User: What surface does my 64-residue minibinder cover on its target, the symmetrical bis(5'-nucleosyl)-tetraphosphatase from Clostridiaceae?

Target: MTDIEFLKSVVKNKLPERRYIHSLGVFETAINLAKIYNVCEKKAGIAAILHDYAKYLSKKEARHYIKKFHIKIDEVIDKQIDLAHGLIAAELVKREFKIVDIDILNSIKYHTIARVNMTDIEKIIYLADYIEPNREFPGVNKIRNVALYNLDKAMIMALDNSIKYVIEKGLLLHTNSILARNSLILSSDKS

Starting binder: GEKERLLRELNAKDDRFFALMAKGFAMFAELSAARRPISPELRAVYRQIDETGAQLIEIFDRLR

Predicted complex (target, then binder):
């Protein structure tokens, strides 16, 4: 609890007010989902409050830390460096807060693009970022309702919407988002 | 050269900033567990964090 209050204070000073309010929304949503899905609330809260820690780095700052931390990036991320902020945040929080818990770090790392074989906490952080109370887009309430009882179905809905948005905007689509989406569909066919 | 000197300074300030943040986090956790207010020592760490952060911004502005 006290660790969370310090982290909230740090994030408040690092992000613009509207982005800090978003991070608090993600925190609240992630805690609620963690309760529903029996995931460690402390880990979910820490990952949620820190997920955008590197969001407001300039492109110059982002490239500096990619080089300094030896972060491997592919051509898609190199062309759209904003996609790297989860990767960079994971390395910064490791160094600044001595956070070494892999569940926390991977939840931050993969919250932008997703990946195949996401753990429940990774899914929770991705989803909370997408559906937190300050988000307003057509269909968000339907995803919020599904999130209350079926994490994987809510994840598929969120990934579908994200992929459609990227295509509609003519932006580069990272193949890991597609692979994550298909992996969830394939695993949901098991019963 | 100048660029190489700035990059060395940048890396040193990064490492100092990381160490100060980790120190402040540990000190805050200790005071909070003891139900004690923020000490003058922790306030000094916060000031050093702010100063180092400002220096990092200035170095990034000088790099091209």
């Amino acid at each position: 609890m006290t660790d969370i209050e310090f982290l909230k204070s740090v994030v408040k000073n690092k992000l613009p007010e509207r982005r800090y309010i978003h991070s608090l929304g993600v925190f609240e949503t992630a805690i609620n989902l963690a309760k529903i899905y029996n995931v460690c609330e402390k880990k979910a809260g820490i990952a949620a409050i820190l997920h955008d820690y590197a969001k407001y780095l300039s492109k110059k700052e982002a490239r500096h830390y990619i080089k300094k931390f030896h972060i491997k990036i592919d051509e898609v991320i190199d062309k759209q460096i904003d996609l790297a902020h989860g990767l960079i945040a994971a390395e910064l929080v490791k160094r600044e807060f001595k956070i070494v818990d892999i569940d926390i770090l991977n939840s931050i790392k993969y919250h932008t693009i997703a990946r195949v074989n996401m753990t429940d906490i990774e899914k929770i952080i991705y989803l909370a970022d997408y559906i937190e109370p300050n988000r307003e887009f057509p269909g968000v309430n339907k995803i919020r309702n599904v999130a209350l009882y079926n994490l994987d179905k809510a994840m598929i809905m969120a990934l579908d919407n994200s992929i459609k948005y990227v295509i509609e905007k003519g932006l580069l689509l990272h193949t890991n988002s597609i692979l994550a989406r298909n992996s969830l569909i394939l695993s949901s066919d098991k019963s | 050269g100048e660029k190489e000197r700035l990059l060395r300074e940048l890396n040193a300030k990064d490492d100092r900033f990381f160490a100060l943040m980790a120190k402040g986090f540990a000190m805050f956790a200790e005071l909070s567990a003891a139900r004690r207010p923020i000490s003058p020592e922790l306030r000094a760490v916060y000031r050093q964090i702010d100063e180092t952060g400002a220096q990092l911004i200035e170095i990034f502005d000088r790099l091209r």

Expert: It covers a mostly helical surface. At one end lie the target's T2, D3, F6 and V10, in the middle its L92 and R95 through K98, and at the other end its K60, E61, H64, Y65, K68 and F69. The binder's first helix runs across all three patches, and the end of its second helix meets target K60, E61 and H64. All structures and binding outcomes here are computed estimates, and none has been measured.

User: Should I prioritize F28→Y when choosing which binders to make?

Expert: No, deprioritize it; predicted binding falls sharply. Binder F28, in the first helix, rests against target F6. Tyrosine adds only a hydroxyl, yet this candidate has no reliable placement on the target, so there are no new contacts to explain the loss.

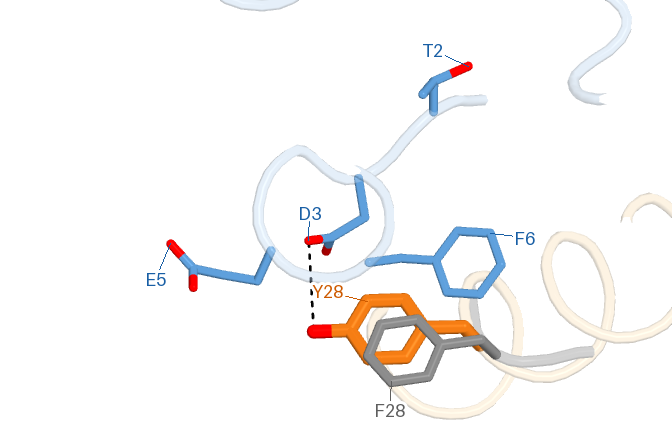
F28→Y near target T2, D3, E5 and F6, with the old side chain gray, the new one orange and the target's residues blue. Dashes in these pictures mark polar contacts in a single prediction; some don't hold up in repeat predictions, and the text doesn't count them.

User: Would F18→P with F60→L make a stronger or a weaker candidate?

Expert: Much weaker, the predictions suggest. Binder F18, in the first helix, nestles among target K68, F69, L92, R95 and E96. Binder F60, in the second, lies against target K60, E61 and H64. With both replaced, no dependable complex emerges. Proline tends to disrupt helices and leucine offers less surface than phenylalanine, so either edit could be responsible.

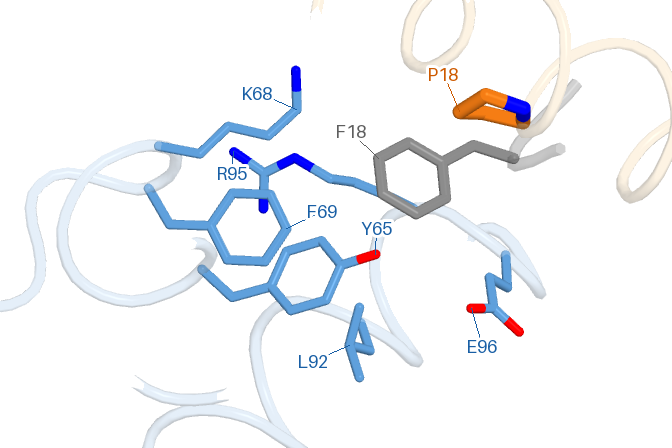
F18→P, laid onto the earlier design's pose, near target Y65, K68, F69, L92, R95 and E96.

User: True or false: F60→Y would outperform the best design so far.

Expert: False, it is predicted to underperform by a wide margin. Besides its packing, binder F60 makes a backbone hydrogen bond to target K60, whereas with tyrosine the binder's position becomes uncertain. The site may have no comfortable place for a hydroxyl. The starting sequence remains the best design so far.

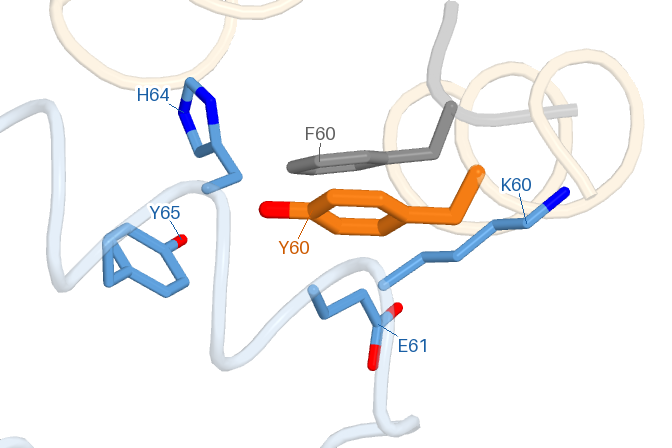
F60→Y beside target K60, E61, H64 and Y65.

User: Is D14→Q expected to keep, gain or lose binding?

Expert: It is expected to lose a great deal. Binder D14, in the first helix, hydrogen-bonds to target H64 and Y65 and forms a salt bridge with target K68. The glutamine candidate cannot be placed with confidence. Being longer and uncharged, glutamine probably fits that polar network poorly.

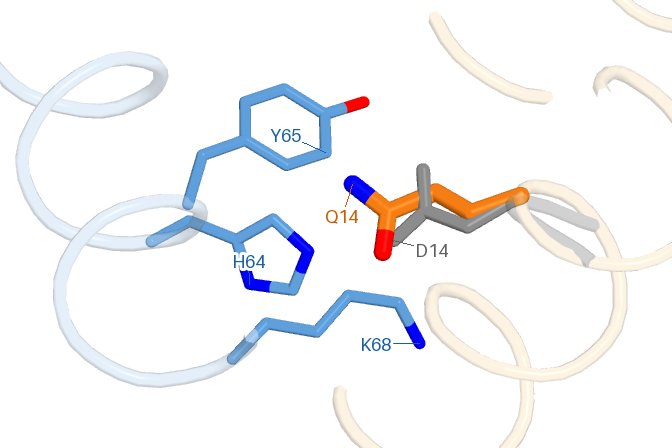
D14→Q, laid onto the earlier design's pose, with target H64, Y65 and K68.

User: Does I57→K deserve priority?

Expert: Yes, prioritize it; predicted binding rises. Neither isoleucine nor lysine at this position in the binder's second helix keeps a steady contact with the target, so contacts do not explain the gain. I57→K is carried forward in the best design so far.

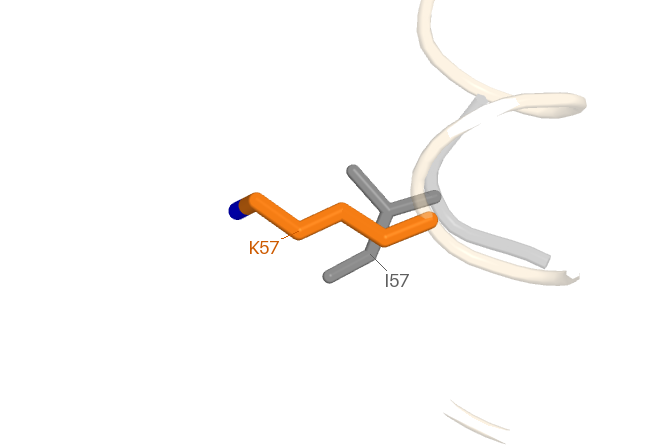
I57→K, with no target residue near enough to be drawn.

User: Would adding F28→Y and A29→R give a stronger or a weaker candidate?

Expert: Stronger, by prediction. In the binder's first helix, Y28 keeps the old ring's contact with target F6 and also reaches target T2. Binder A29 has no steady partner, while R29 grazes target T2 and D3, where a positive charge may suit the aspartate.

F28→Y fares badly in the starting sequence, so its effect seems to depend on context, here binder R29 and K57. Nothing isolates A29→R, and the credit stays with the pair. Both edits are carried forward.

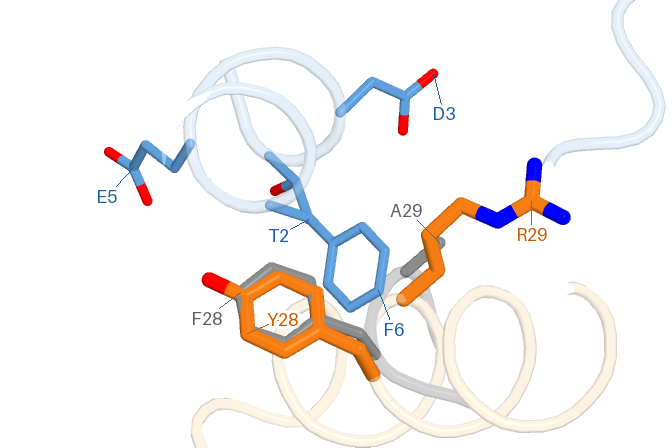
F28→Y and A29→R beside target T2, D3, E5 and F6.

User: True or false: L10→R would outperform the best design so far.

Expert: False, its computed binding is far weaker. Binder L10, in the first helix, leans on target H64, and with arginine no trustworthy arrangement is found. A long, charged side chain is probably a poor substitute for a compact, nonpolar one against that ring.

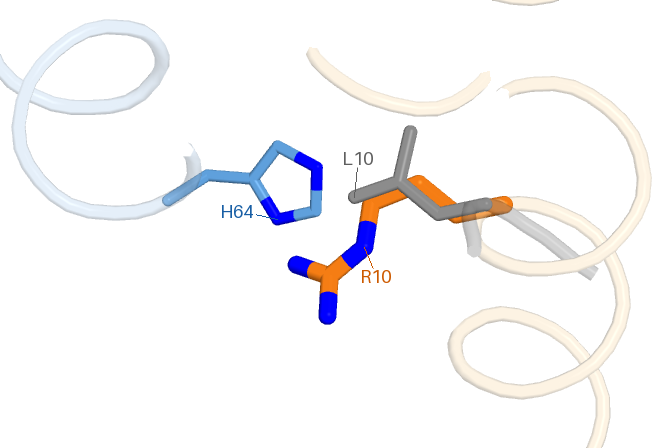
L10→R next to target H64.

User: Would you expect L56→I to keep, gain or lose binding?

Expert: It is predicted to gain binding. Binder L56, in the second helix, has no lasting target contact, while I56 just brushes target Y65. Isoleucine branches closer to the backbone and may adjust the local packing, though so light a touch is a thin explanation. L56→I joins I57→K, F28→Y and A29→R in the best design so far.

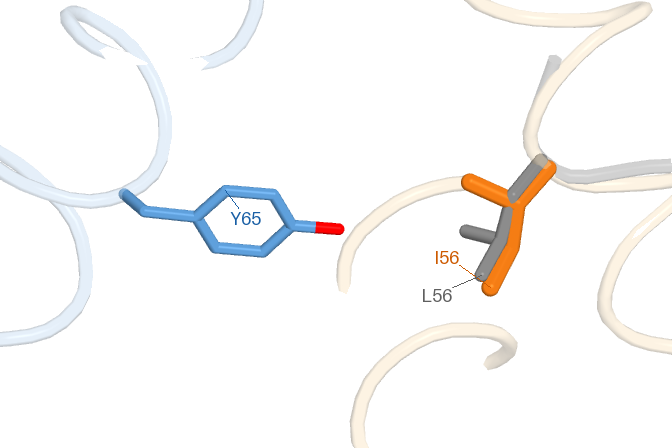
L56→I near target Y65.

User: Should I prioritize the candidate with L10→N and Y46→L?

Expert: No, deprioritize it; modelled binding drops steeply. Binder N10 only skims target H64, where leucine sits snugly. In the best design so far, Y46 of the binder's second helix presses on target F6, and L46 loses that contact. Packing thins at both ends of the interface, and the two effects cannot be separated.

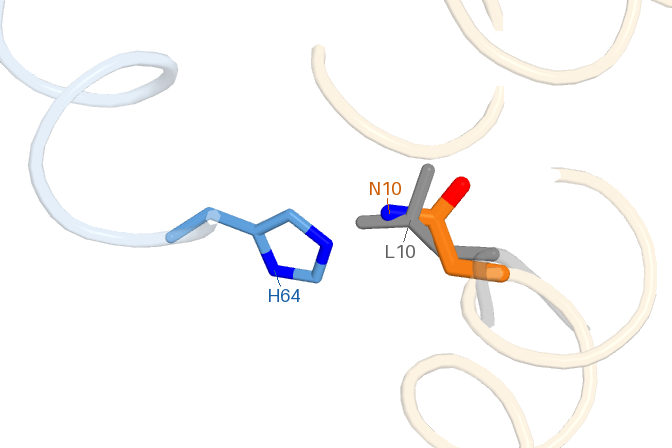
L10→N next to target H64.

User: Is D14→N a stronger or a weaker candidate?

Expert: Far weaker, according to the prediction. Binder D14 hydrogen-bonds to target H64 and Y65 and lies against target Y65 and K68. With N14, the binder is modelled in a different pose, where that residue hydrogen-bonds to target N145 and the backbone of target R144, and touches target L148.

Asparagine is nearly the size of aspartate, so the extra length of glutamine cannot be the whole story at this position. Both amides lack the negative charge, which suggests that the carboxylate matters.

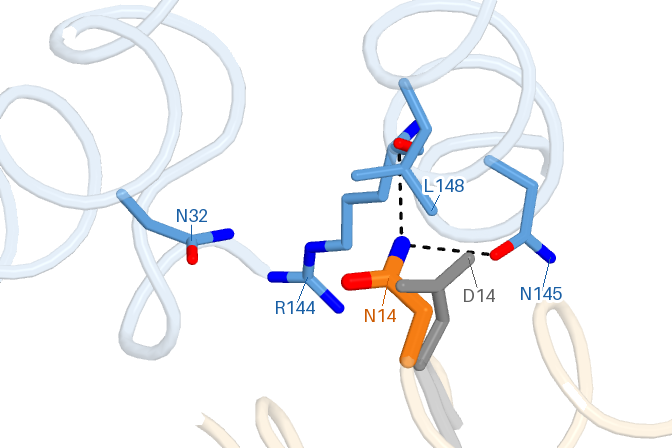
D14→N, with the old binder laid onto the new pose, near target N32, R144, N145 and L148.

User: True or false: R29→K would outperform the best design so far.

Expert: False, the two are predicted to roughly tie. In the best design so far, binder R29 lies against target D3 and forms a salt bridge with it, whereas K29 makes only glancing contact. That particular bridge therefore seems dispensable, and a nearby positive charge may be enough. R29 stays.

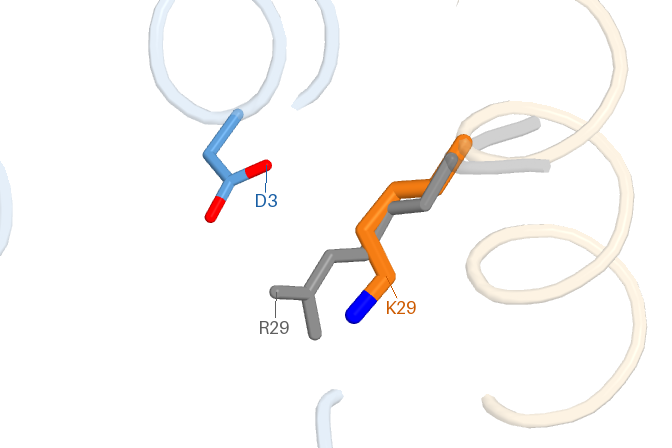
R29→K beside target D3.

User: Is M21→N likely to keep, gain or lose binding?

Expert: It is expected to lose binding. Binder M21, midway along the first helix, fits against target V10, E96 and F97, while N21 retains only E96. The shorter, polar side chain gives up both hydrophobic partners, which plausibly accounts for the loss.

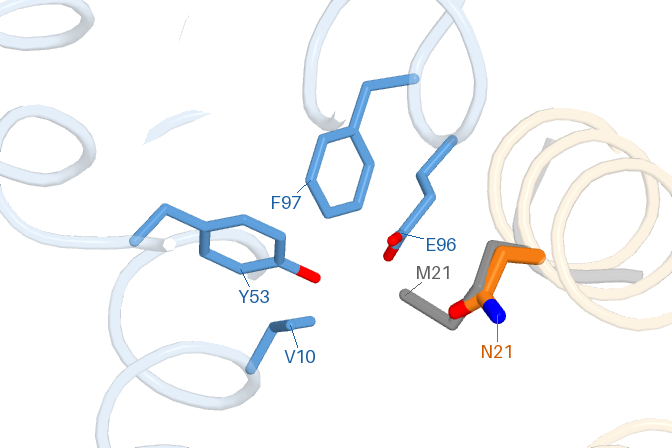
M21→N among target V10, Y53, E96 and F97.

User: Should F25→L be high on my list to make?

Expert: No, move it down; predicted binding falls. Binder F25, a helical turn beyond M21, spans target D3, F6 and F97. Leucine keeps F6 and F97 but loses D3, and an added contact between binder F18 and target K68 does not make up the difference. The ring's reach appears to matter as well as its hydrophobicity.

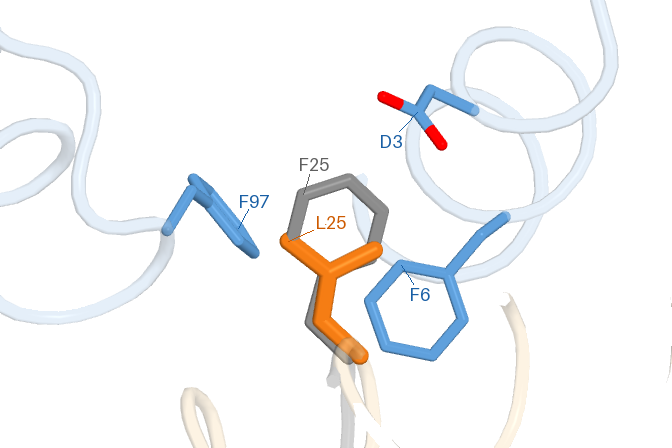
F25→L beside target D3, F6 and F97.

User: Would N11→T with F18→D be a stronger or a weaker candidate?

Expert: Much weaker, as modelled. In the first helix, binder N11 hydrogen-bonds to target K68, and binder F18 sits among target F69, L92, R95 and E96. The edited binder finds no convincing position. Aspartate would put a negative charge beside hydrophobic residues and a glutamate, a plausible cause, but N11→T may contribute too.

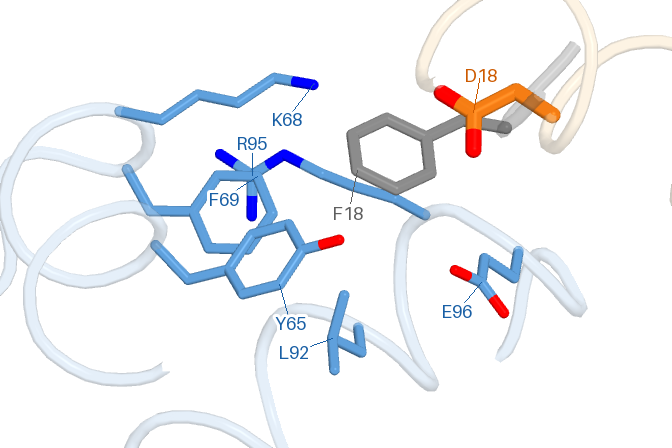
F18→D near target Y65, K68, F69, L92, R95 and E96.

User: True or false: N11→L would outperform the best design so far.

Expert: False, it is predicted to underperform. Binder L11 rests on target H64 and K68 and has a backbone hydrogen bond to K68, but its side chain cannot hydrogen-bond as asparagine's can. That lysine seems better served by a polar partner than by extra packing.

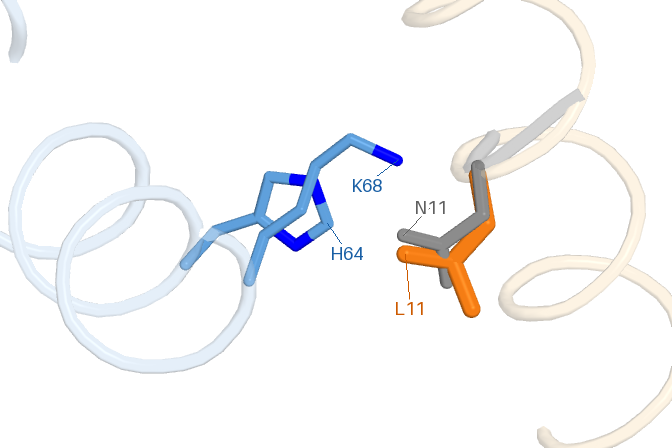
N11→L beside target H64 and K68.

User: Are Y28→E and L63→A together expected to keep, gain or lose binding?

Expert: They are expected to lose binding heavily. Binder Y28 contacts target T2 and F6, while E28 keeps only F6. In the binder's closing loop, A63 preserves the backbone hydrogen bond that L63 makes to target K60, and elsewhere binder S32 gains a contact with target M1. Glutamate may be unwelcome near target D3 and E5, but the modest contact changes do not settle which edit causes so large a fall.

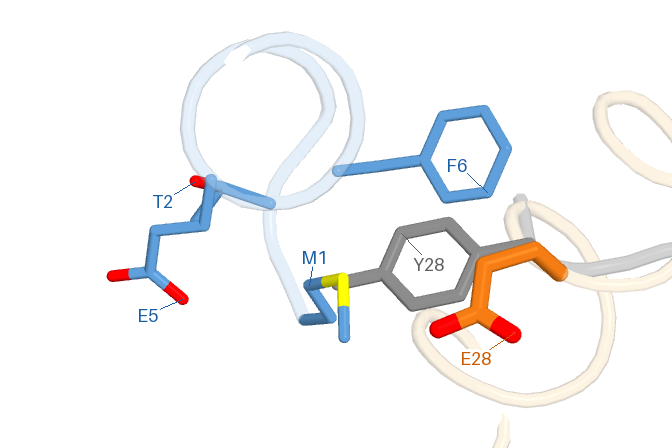
Y28→E near target M1, T2, E5 and F6.

User: Which design is best overall?

Expert: The one carrying F28→Y, A29→R, L56→I and I57→K. It is predicted to bind far better than the starting design, and its interface is modelled with confidence.

Its sequence: GEKERLLRELNAKDDRFFALMAKGFAMYRELSAARRPISPELRAVYRQIDETGAQIKEIFDRLR

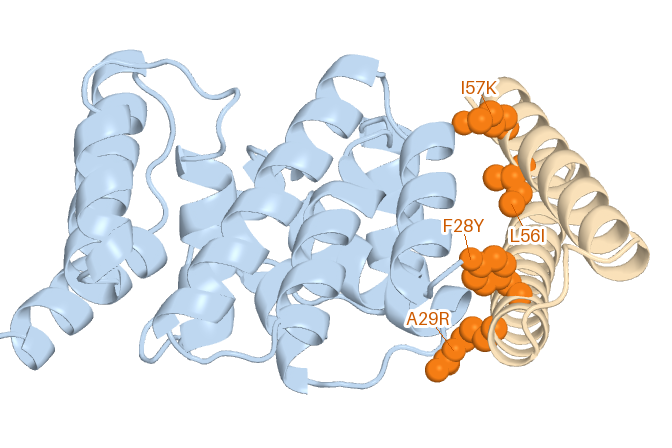
The whole final complex, with the target pale blue, the binder pale orange and the side chains that differ from the start as orange spheres.

User: What does this target want from a binder?

Expert: The predictions favor large hydrophobic side chains along the binder's first helix: F18 against target F69 and L92, M21 against target V10 and F97, and F25 against target F6 and F97. Beside them they favor specific polar partners, with the binder's D14 carboxylate at target H64 and Y65, and its N11 amide and acidic D15 at target K68. Binder L10 and F60 supply nonpolar packing around target H64.

At the other end, binder Y28 and Y46 set aromatic rings against target F6. Y28 is favored only in designs that also have K57 and a positive residue at binder position 29, where arginine and lysine do about equally well near target D3. Binder I56 and K57 help despite little or no target contact, so positions beyond the main interface deserve attention.

The predictions argue against neutralizing binder D14, making N11 hydrophobic, putting arginine at position 10, and shrinking M21 or F25 to asparagine or leucine, respectively. A hydroxyl on binder F60 is disfavored in the starting design. Replacing binder F18 or Y46, or making position 28 acidic, also looks risky, though that evidence comes only from paired edits.